# Side-chain replacements in a nanobody directed at a Psychromonas 1,4-alpha-glucan branching protein

The surface that this nanobody (VHH) covers on the 1,4-alpha-glucan branching protein of Psychromonas is built from both strands and loops. It presents a tryptophan, a leucine and two methionines among acidic and other polar side chains. The structures and all effects on binding described here are computed predictions, not measurements.

Target sequence, which may be one domain of the protein: MSIKKQYLKSKPEVKITFEIESKDAADADSISLLSEHNDWQTIEFKKLKSGKFKVAFNVSTATCEGFQYIFQVTNSTGEQSMLLPTGADNYVDNGMNDGGQNAVLKIA

Starting nanobody: QLQLVESGGGLVQAGGSLRLSCTASGSIAIGGWFRQGPGKEREFVAYIYLYTGYTYYADSVKGRFTISRDNAKNTLYLQMNSLKSEDTAVYYCAAKAGGGRLEFVWGKGTRVTVSS

In silico complex, binder last:
Amino acid sequence: MSIKKQYLKSKPEVKITFEIESKDAADADSISLLSEHNDWQTIEFKKLKSGKFKVAFNVSTATCEGFQYIFQVTNSTGEQSMLLPTGADNYVDNGMNDGGQNAVLKIA
Amino acid sequence: QLQLVESGGGLVQAGGSLRLSCTASGSIAIGGWFRQGPGKEREFVAYIYLYTGYTYYADSVKGRFTISRDNAKNTLYLQMNSLKSEDTAVYYCAAKAGGGRLEFVWGKGTRVTVSS
């Protein structure tokens, strides 16, 4: 699992890149990002020829100090589950009273 | 300010069904149902991520209850089947609004009583 933050010089934005291998994602057939930065709308990871999953998106450094996120994984039988990503800047209670957490990425 | 209004509670015989509704005054990102039985702590029942449709249920209701939504109406539903006396509680709608808020906004609750 890797996380890349690329701060742009020409505008107040950062490009975020998540990259994860299928073996680290419960052998998922597909992975989606669920994130606070876009009101928990899904962004599907792209499966690369190497078998890695990758997603990239931009976040405003002017308006965003950080955001919560989690991965939704789908296995080969179509079963869905939530995966707590590794390598986050912090972890917080997800507020659902289910014992779960969300990952947090710090931006500004 | 996001406001939530529940309806559909009432008295039902064990084995029966009820459908609860929760109408939100604005868009919501995550919706949920919680309940508090007599003399008990408030407990999680189900939640749904509105965009993806992903749902999660407490073990005690899995297979009997179904959470759903109608995004055009900003409405959450809880279909409760095969009701048991232990399902007797005040049921609360809760939601996280858009804009990344951590805390749920809560409705005032609707009472469900399951008689034997």

Numbering runs sequentially along each chain and follows no antibody convention. Each design is made from, and compared with, the reference: the best-ranked sequence up to that point, initially the starting nanobody.

## G98V

The replacement G98V seems to help predicted binding. Glycine only grazes target D39, whereas valine rests against it. Elsewhere, binder R101 gains a salt bridge with target E36 and a hydrogen bond to the backbone of target G66, while binder A29 leaves target W40 and binder K96 loses its hydrogen bond to the backbone of target N94. The branched side chain may both add surface and restrict a flexible loop. This design becomes the reference.

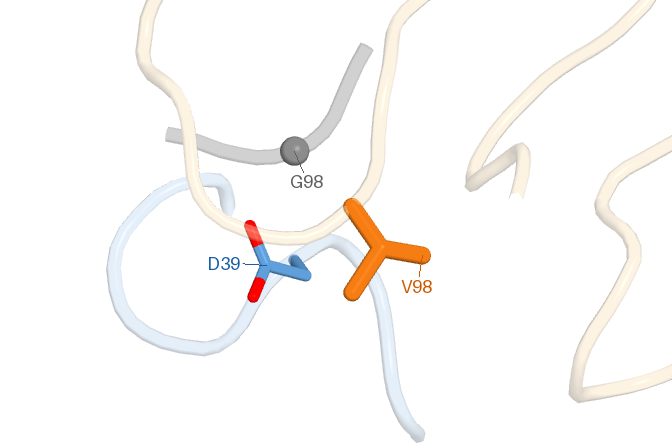
G98V beside target D39, with the old side chain in gray, the new one in orange and the target in blue. The close-ups each come from a single predicted structure, whose polar contacts are dashed; the text follows the consensus of the predictions, so the two can differ.

## R101Y

In the presence of R101Y, modelled binding appears diminished. Tyrosine lies against target E36 and F67, but lacks arginine's salt bridge to E36 and its hydrogen bond to the G66 backbone. Aromatic contact is probably a poor exchange for a positive charge beside this glutamate. R101 is retained.

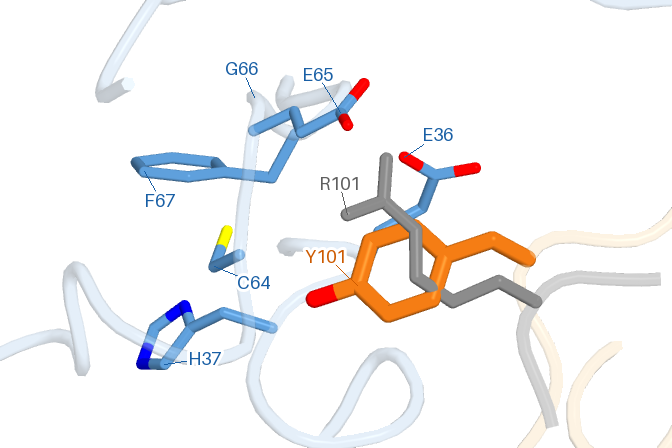
R101Y with nearby target residues, including E36, G66 and F67.

## T52P

When T52P is introduced into the reference, predicted binding declines sharply. Threonine hydrogen-bonds to target Q72, whereas proline meets target T42 instead. Binder Y54 shifts from target Q80 and S81 to T42, which binder Y51 no longer reaches. Proline's constrained backbone plausibly distorts the loop carrying both tyrosines, and the reference is unchanged.

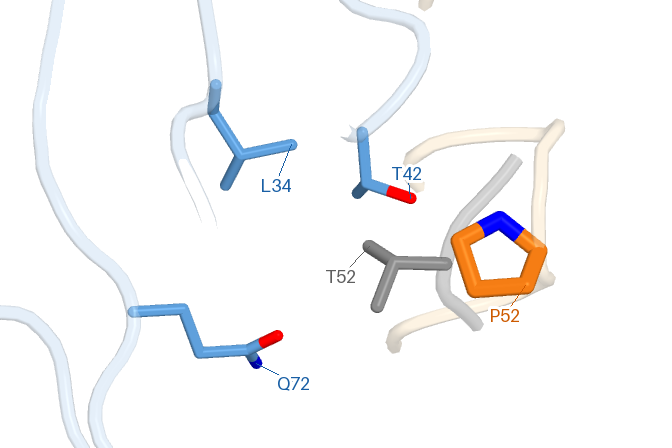
T52P with target L34, T42 and Q72.

## A29R

A29R seems to hurt computed binding severely. In the reference, alanine sits against target D39; with arginine, the nanobody cannot be placed reliably. The long side chain may be too bulky despite the nearby negative charge, although there are no dependable contacts to confirm this. The replacement is dropped.

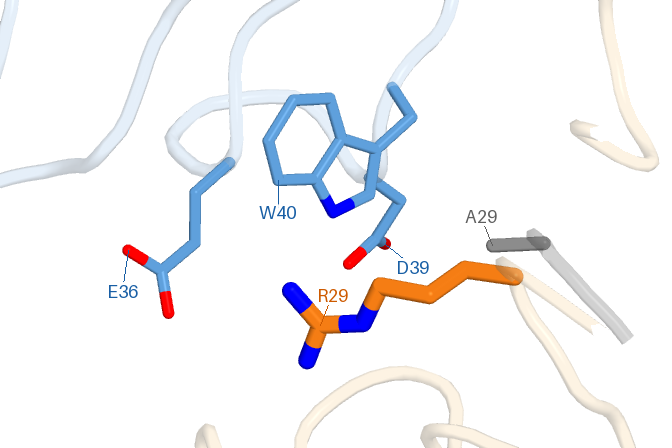
A29R with target E36, D39 and W40.

## T52A

With T52A present, predicted binding appears enhanced. Alanine gives up the hydrogen bond to target Q72 and only brushes target L34, T42 and Q72, while binder Y51 loses contact with T42. These contacts do not explain the gain. One possibility is that a small residue fits more easily here, provided it does not constrain the backbone as proline does. The reference now carries G98V and T52A.

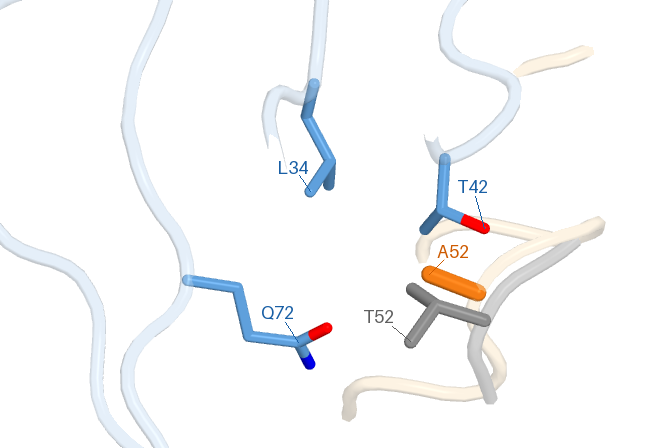
T52A with target L34, T42 and Q72.

## Y49L and F104D

When Y49L and F104D enter the reference together, modelled binding declines steeply. Binder Y49 ordinarily lies among target L34, W40, M82 and M96, and binder F104 covers target G95 and M96. The variant has no well-defined binding position. Leucine may be too short for the first patch and aspartate too polar for the second, but their effects cannot be separated. Neither is kept.

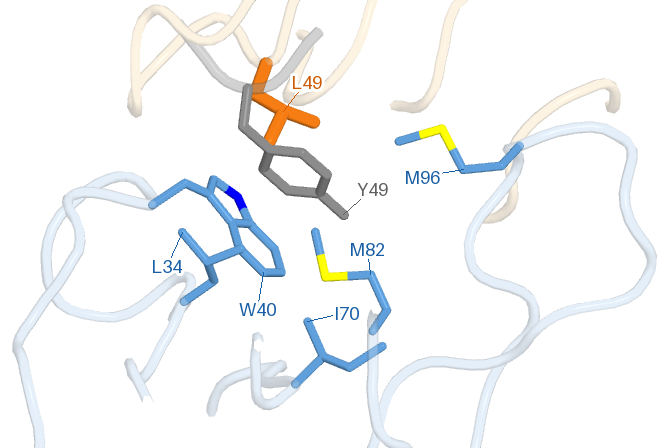
Y49L with target L34, W40, I70, M82 and M96.

## Y54F

Y54F seems neutral for predicted binding. Phenylalanine contacts target Q80, S81 and M82 just as tyrosine does, which suggests that the ring does the work and the hydroxyl adds little. The reference keeps Y54.

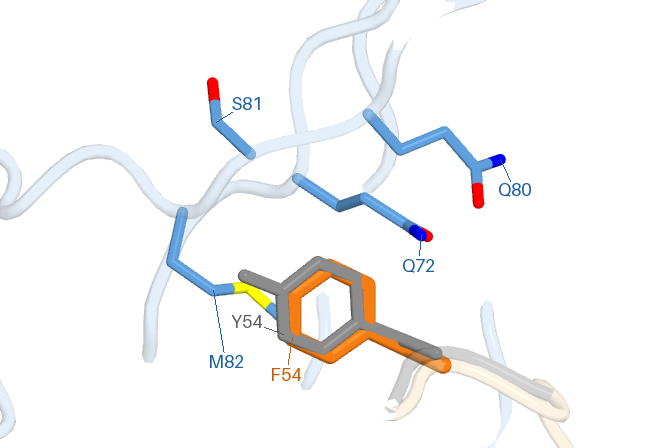
Y54F with target Q72, Q80, S81 and M82.

## Y51L

In the presence of Y51L, computed binding appears reduced. Leucine preserves tyrosine's contact with target Q41 and also reaches target D39. However, binder Y47 loses its hydrogen bond and contact with target D98, and binder Y54 parts from target S81. The cost may therefore come from a shift in how the nanobody sits. Y51 stays.

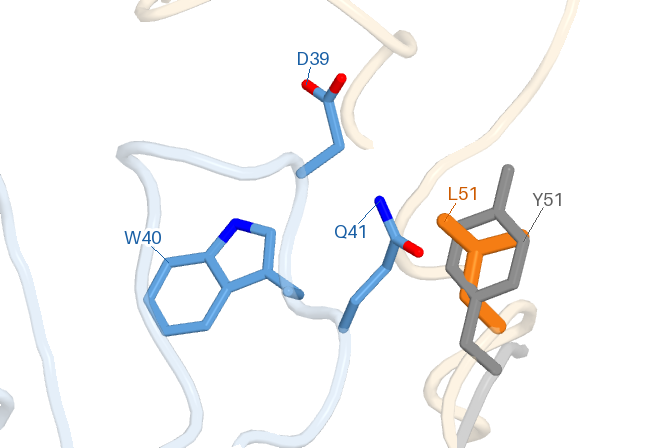
Y51L with target D39, W40 and Q41.

## I30G

When I30G is introduced, predicted binding falls far below that of the reference. Isoleucine spans target W40 and M96, and the glycine variant yields no trustworthy arrangement of the complex. Removing the side chain probably leaves a gap between these hydrophobic residues and may loosen the binder loop. I30 is retained.

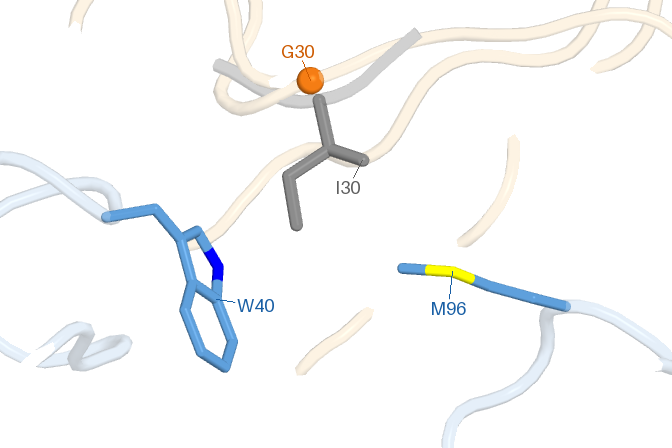
I30G overlaid on the reference pose, with target W40 and M96.

## Y49V and V98R

The pair Y49V and V98R seems to hurt modelled binding greatly. In the reference, binder Y49 meets target L34, W40, M82 and M96, and binder V98 meets target D39; the variant's placement is uncertain. Valine may underfill the hydrophobic patch, or arginine may crowd its site despite complementing the aspartate's charge. Both replacements are set aside.

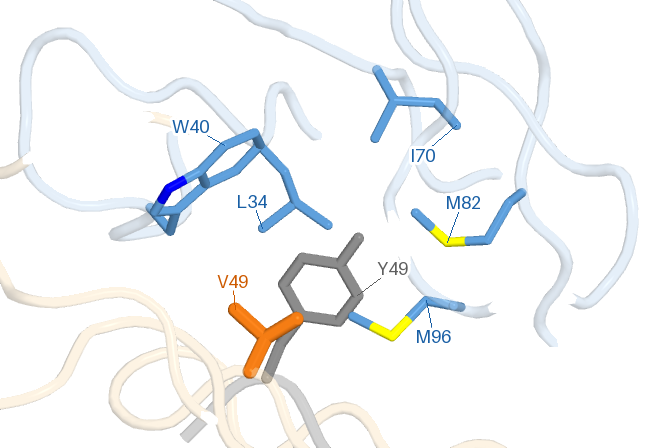
Y49V with target L34, W40, I70, M82 and M96.

## Y54D

With Y54D in place, predicted binding appears greatly diminished. Tyrosine lies along target Q80, S81 and M82, whereas the aspartate variant has no dependable bound geometry. Since phenylalanine is tolerated, the likely cause is the exchange of a broad ring for a short, charged group. The reference stands.

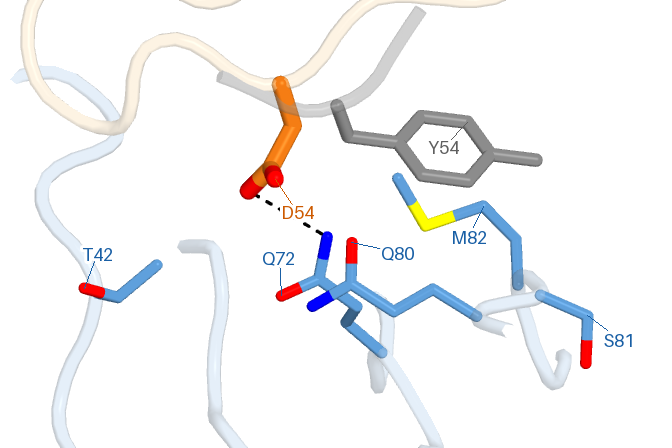
Y54D with target T42, Q72, Q80, S81 and M82.

## Y47S and K96E

When Y47S and K96E are introduced together, computed binding declines sharply. Binder Y47 contacts target M96 and hydrogen-bonds to target D98, while binder K96 only skims target W40, Q68 and N94. The variant's contacts cannot be assigned with confidence. Serine probably lacks tyrosine's reach, but charge reversal near an acidic surface could also contribute. Neither replacement is carried forward.

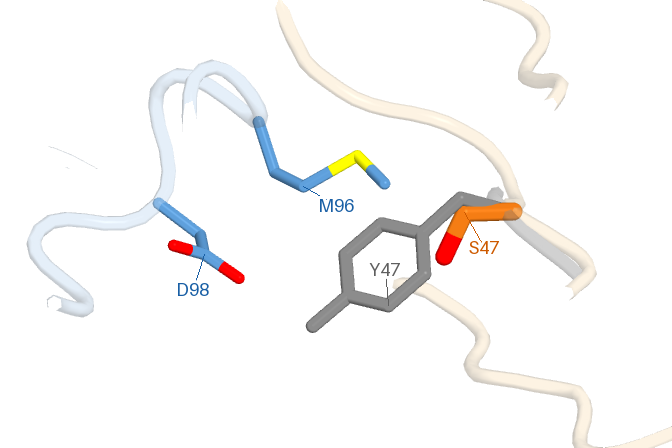
Y47S with target M96 and D98.

## A29S and G53D

Together, A29S and G53D seem to help predicted binding. Serine rests on target W40, where alanine contacts target D39. Aspartate lightly touches target Q80, where glycine has no consistent partner. In addition, binder Y51 gains contact with target W40, and binder A52 settles against target L34. A closer fit around the hydrophobic patch may underlie the gain, though neither replacement can be credited alone. Both join the reference.

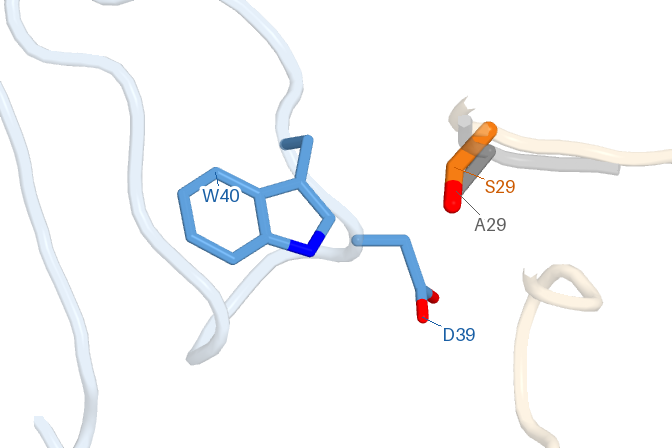
A29S with target D39 and W40.

## Y49E and Y56W

In the presence of Y49E and Y56W, modelled binding appears far weaker. Binder Y49 occupies the patch of target L34, W40, M82 and M96, whereas binder Y56 scarcely reaches target D98. No reliable complex emerges for the variant. Burying glutamate among nonpolar groups is likely to be costly, although the larger tryptophan may also interfere. The pair is discarded.

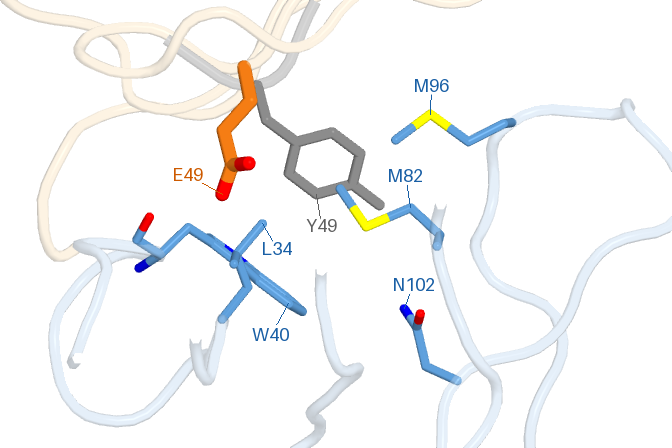
Y49E overlaid on the reference pose, with target L34, W40, M82, M96 and N102.

## Y54F alongside S29 and D53

When Y54F is introduced into the reference that now carries S29 and D53, predicted binding holds steady. Either ring contacts target Q80, S81 and M82, so the hydroxyl again looks dispensable, even with aspartate as its neighbor. Y54 remains.

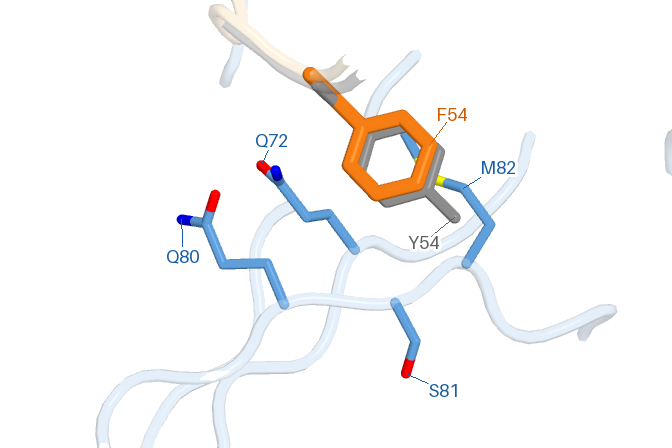
Y54F beside target Q72, Q80, S81 and M82.

## A52W

A52W seems to hurt computed binding severely. Alanine fits against target L34, whereas the tryptophan variant cannot be positioned with confidence. Together with alanine's advantage over threonine and proline, this suggests a site with little spare room. A52 is retained.

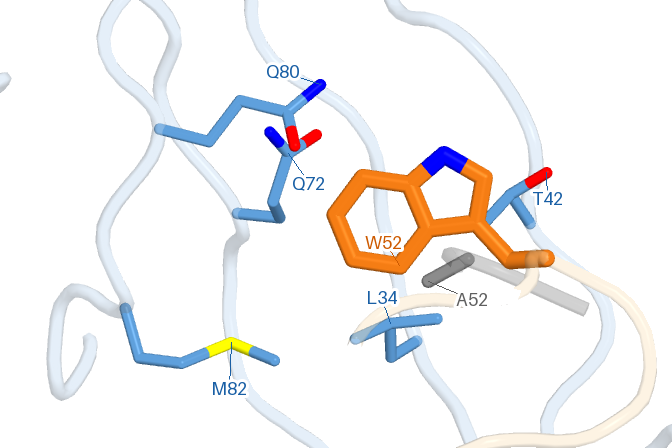
A52W with target L34, T42, Q72, Q80 and M82.

## A29S, T52A, G53D and G98V combined

The best-ranked design carries A29S, T52A, G53D and G98V. Its predicted binding is far better than that of the starting nanobody, and its interface is modelled with confidence.

Final sequence: QLQLVESGGGLVQAGGSLRLSCTASGSISIGGWFRQGPGKEREFVAYIYLYADYTYYADSVKGRFTISRDNAKNTLYLQMNSLKSEDTAVYYCAAKAVGGRLEFVWGKGTRVTVSS

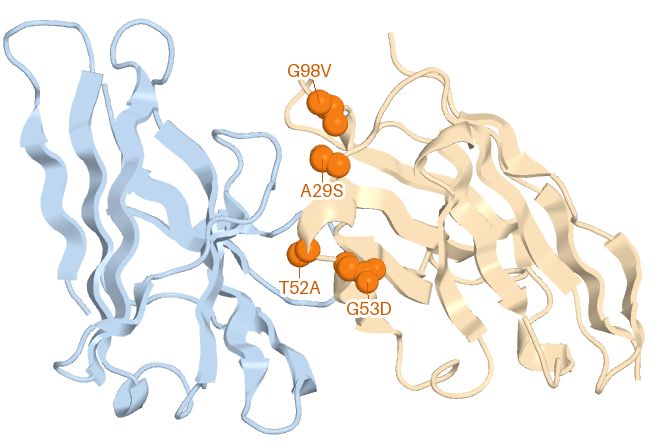
The whole final complex, with the target in pale blue, the binder in pale orange and the side chains that differ from the start as orange spheres.

The predictions favor a binder that covers target L34, W40, M82 and M96 with large hydrophobic or aromatic side chains. Binder Y49 lies across this patch and I30 links W40 to M96, while binder F34, Y47 and F104 surround that methionine. Support for I30 comes from a single replacement; Y47, Y49 and F104 are changed only in paired replacements, and F34 is untested. Nearby, binder position 54 accepts either tyrosine or phenylalanine, and position 51 favors tyrosine over leucine.

Small residues are favored at binder position 52, where alanine ranks highest, and at position 29, where serine does well in combination with D53. Along the acidic loops, the favored arrangement has binder V98 against target D39, a backbone hydrogen bond from binder G99 to the same aspartate, and binder Y47 hydrogen-bonded to target D98. Arginine is preferred to tyrosine at binder position 101, near target E36. The predictions argue against bulky residues at binder positions 29 and 52, proline at 52, glycine at 30, and exchanging the interface's aromatic rings for short or charged side chains.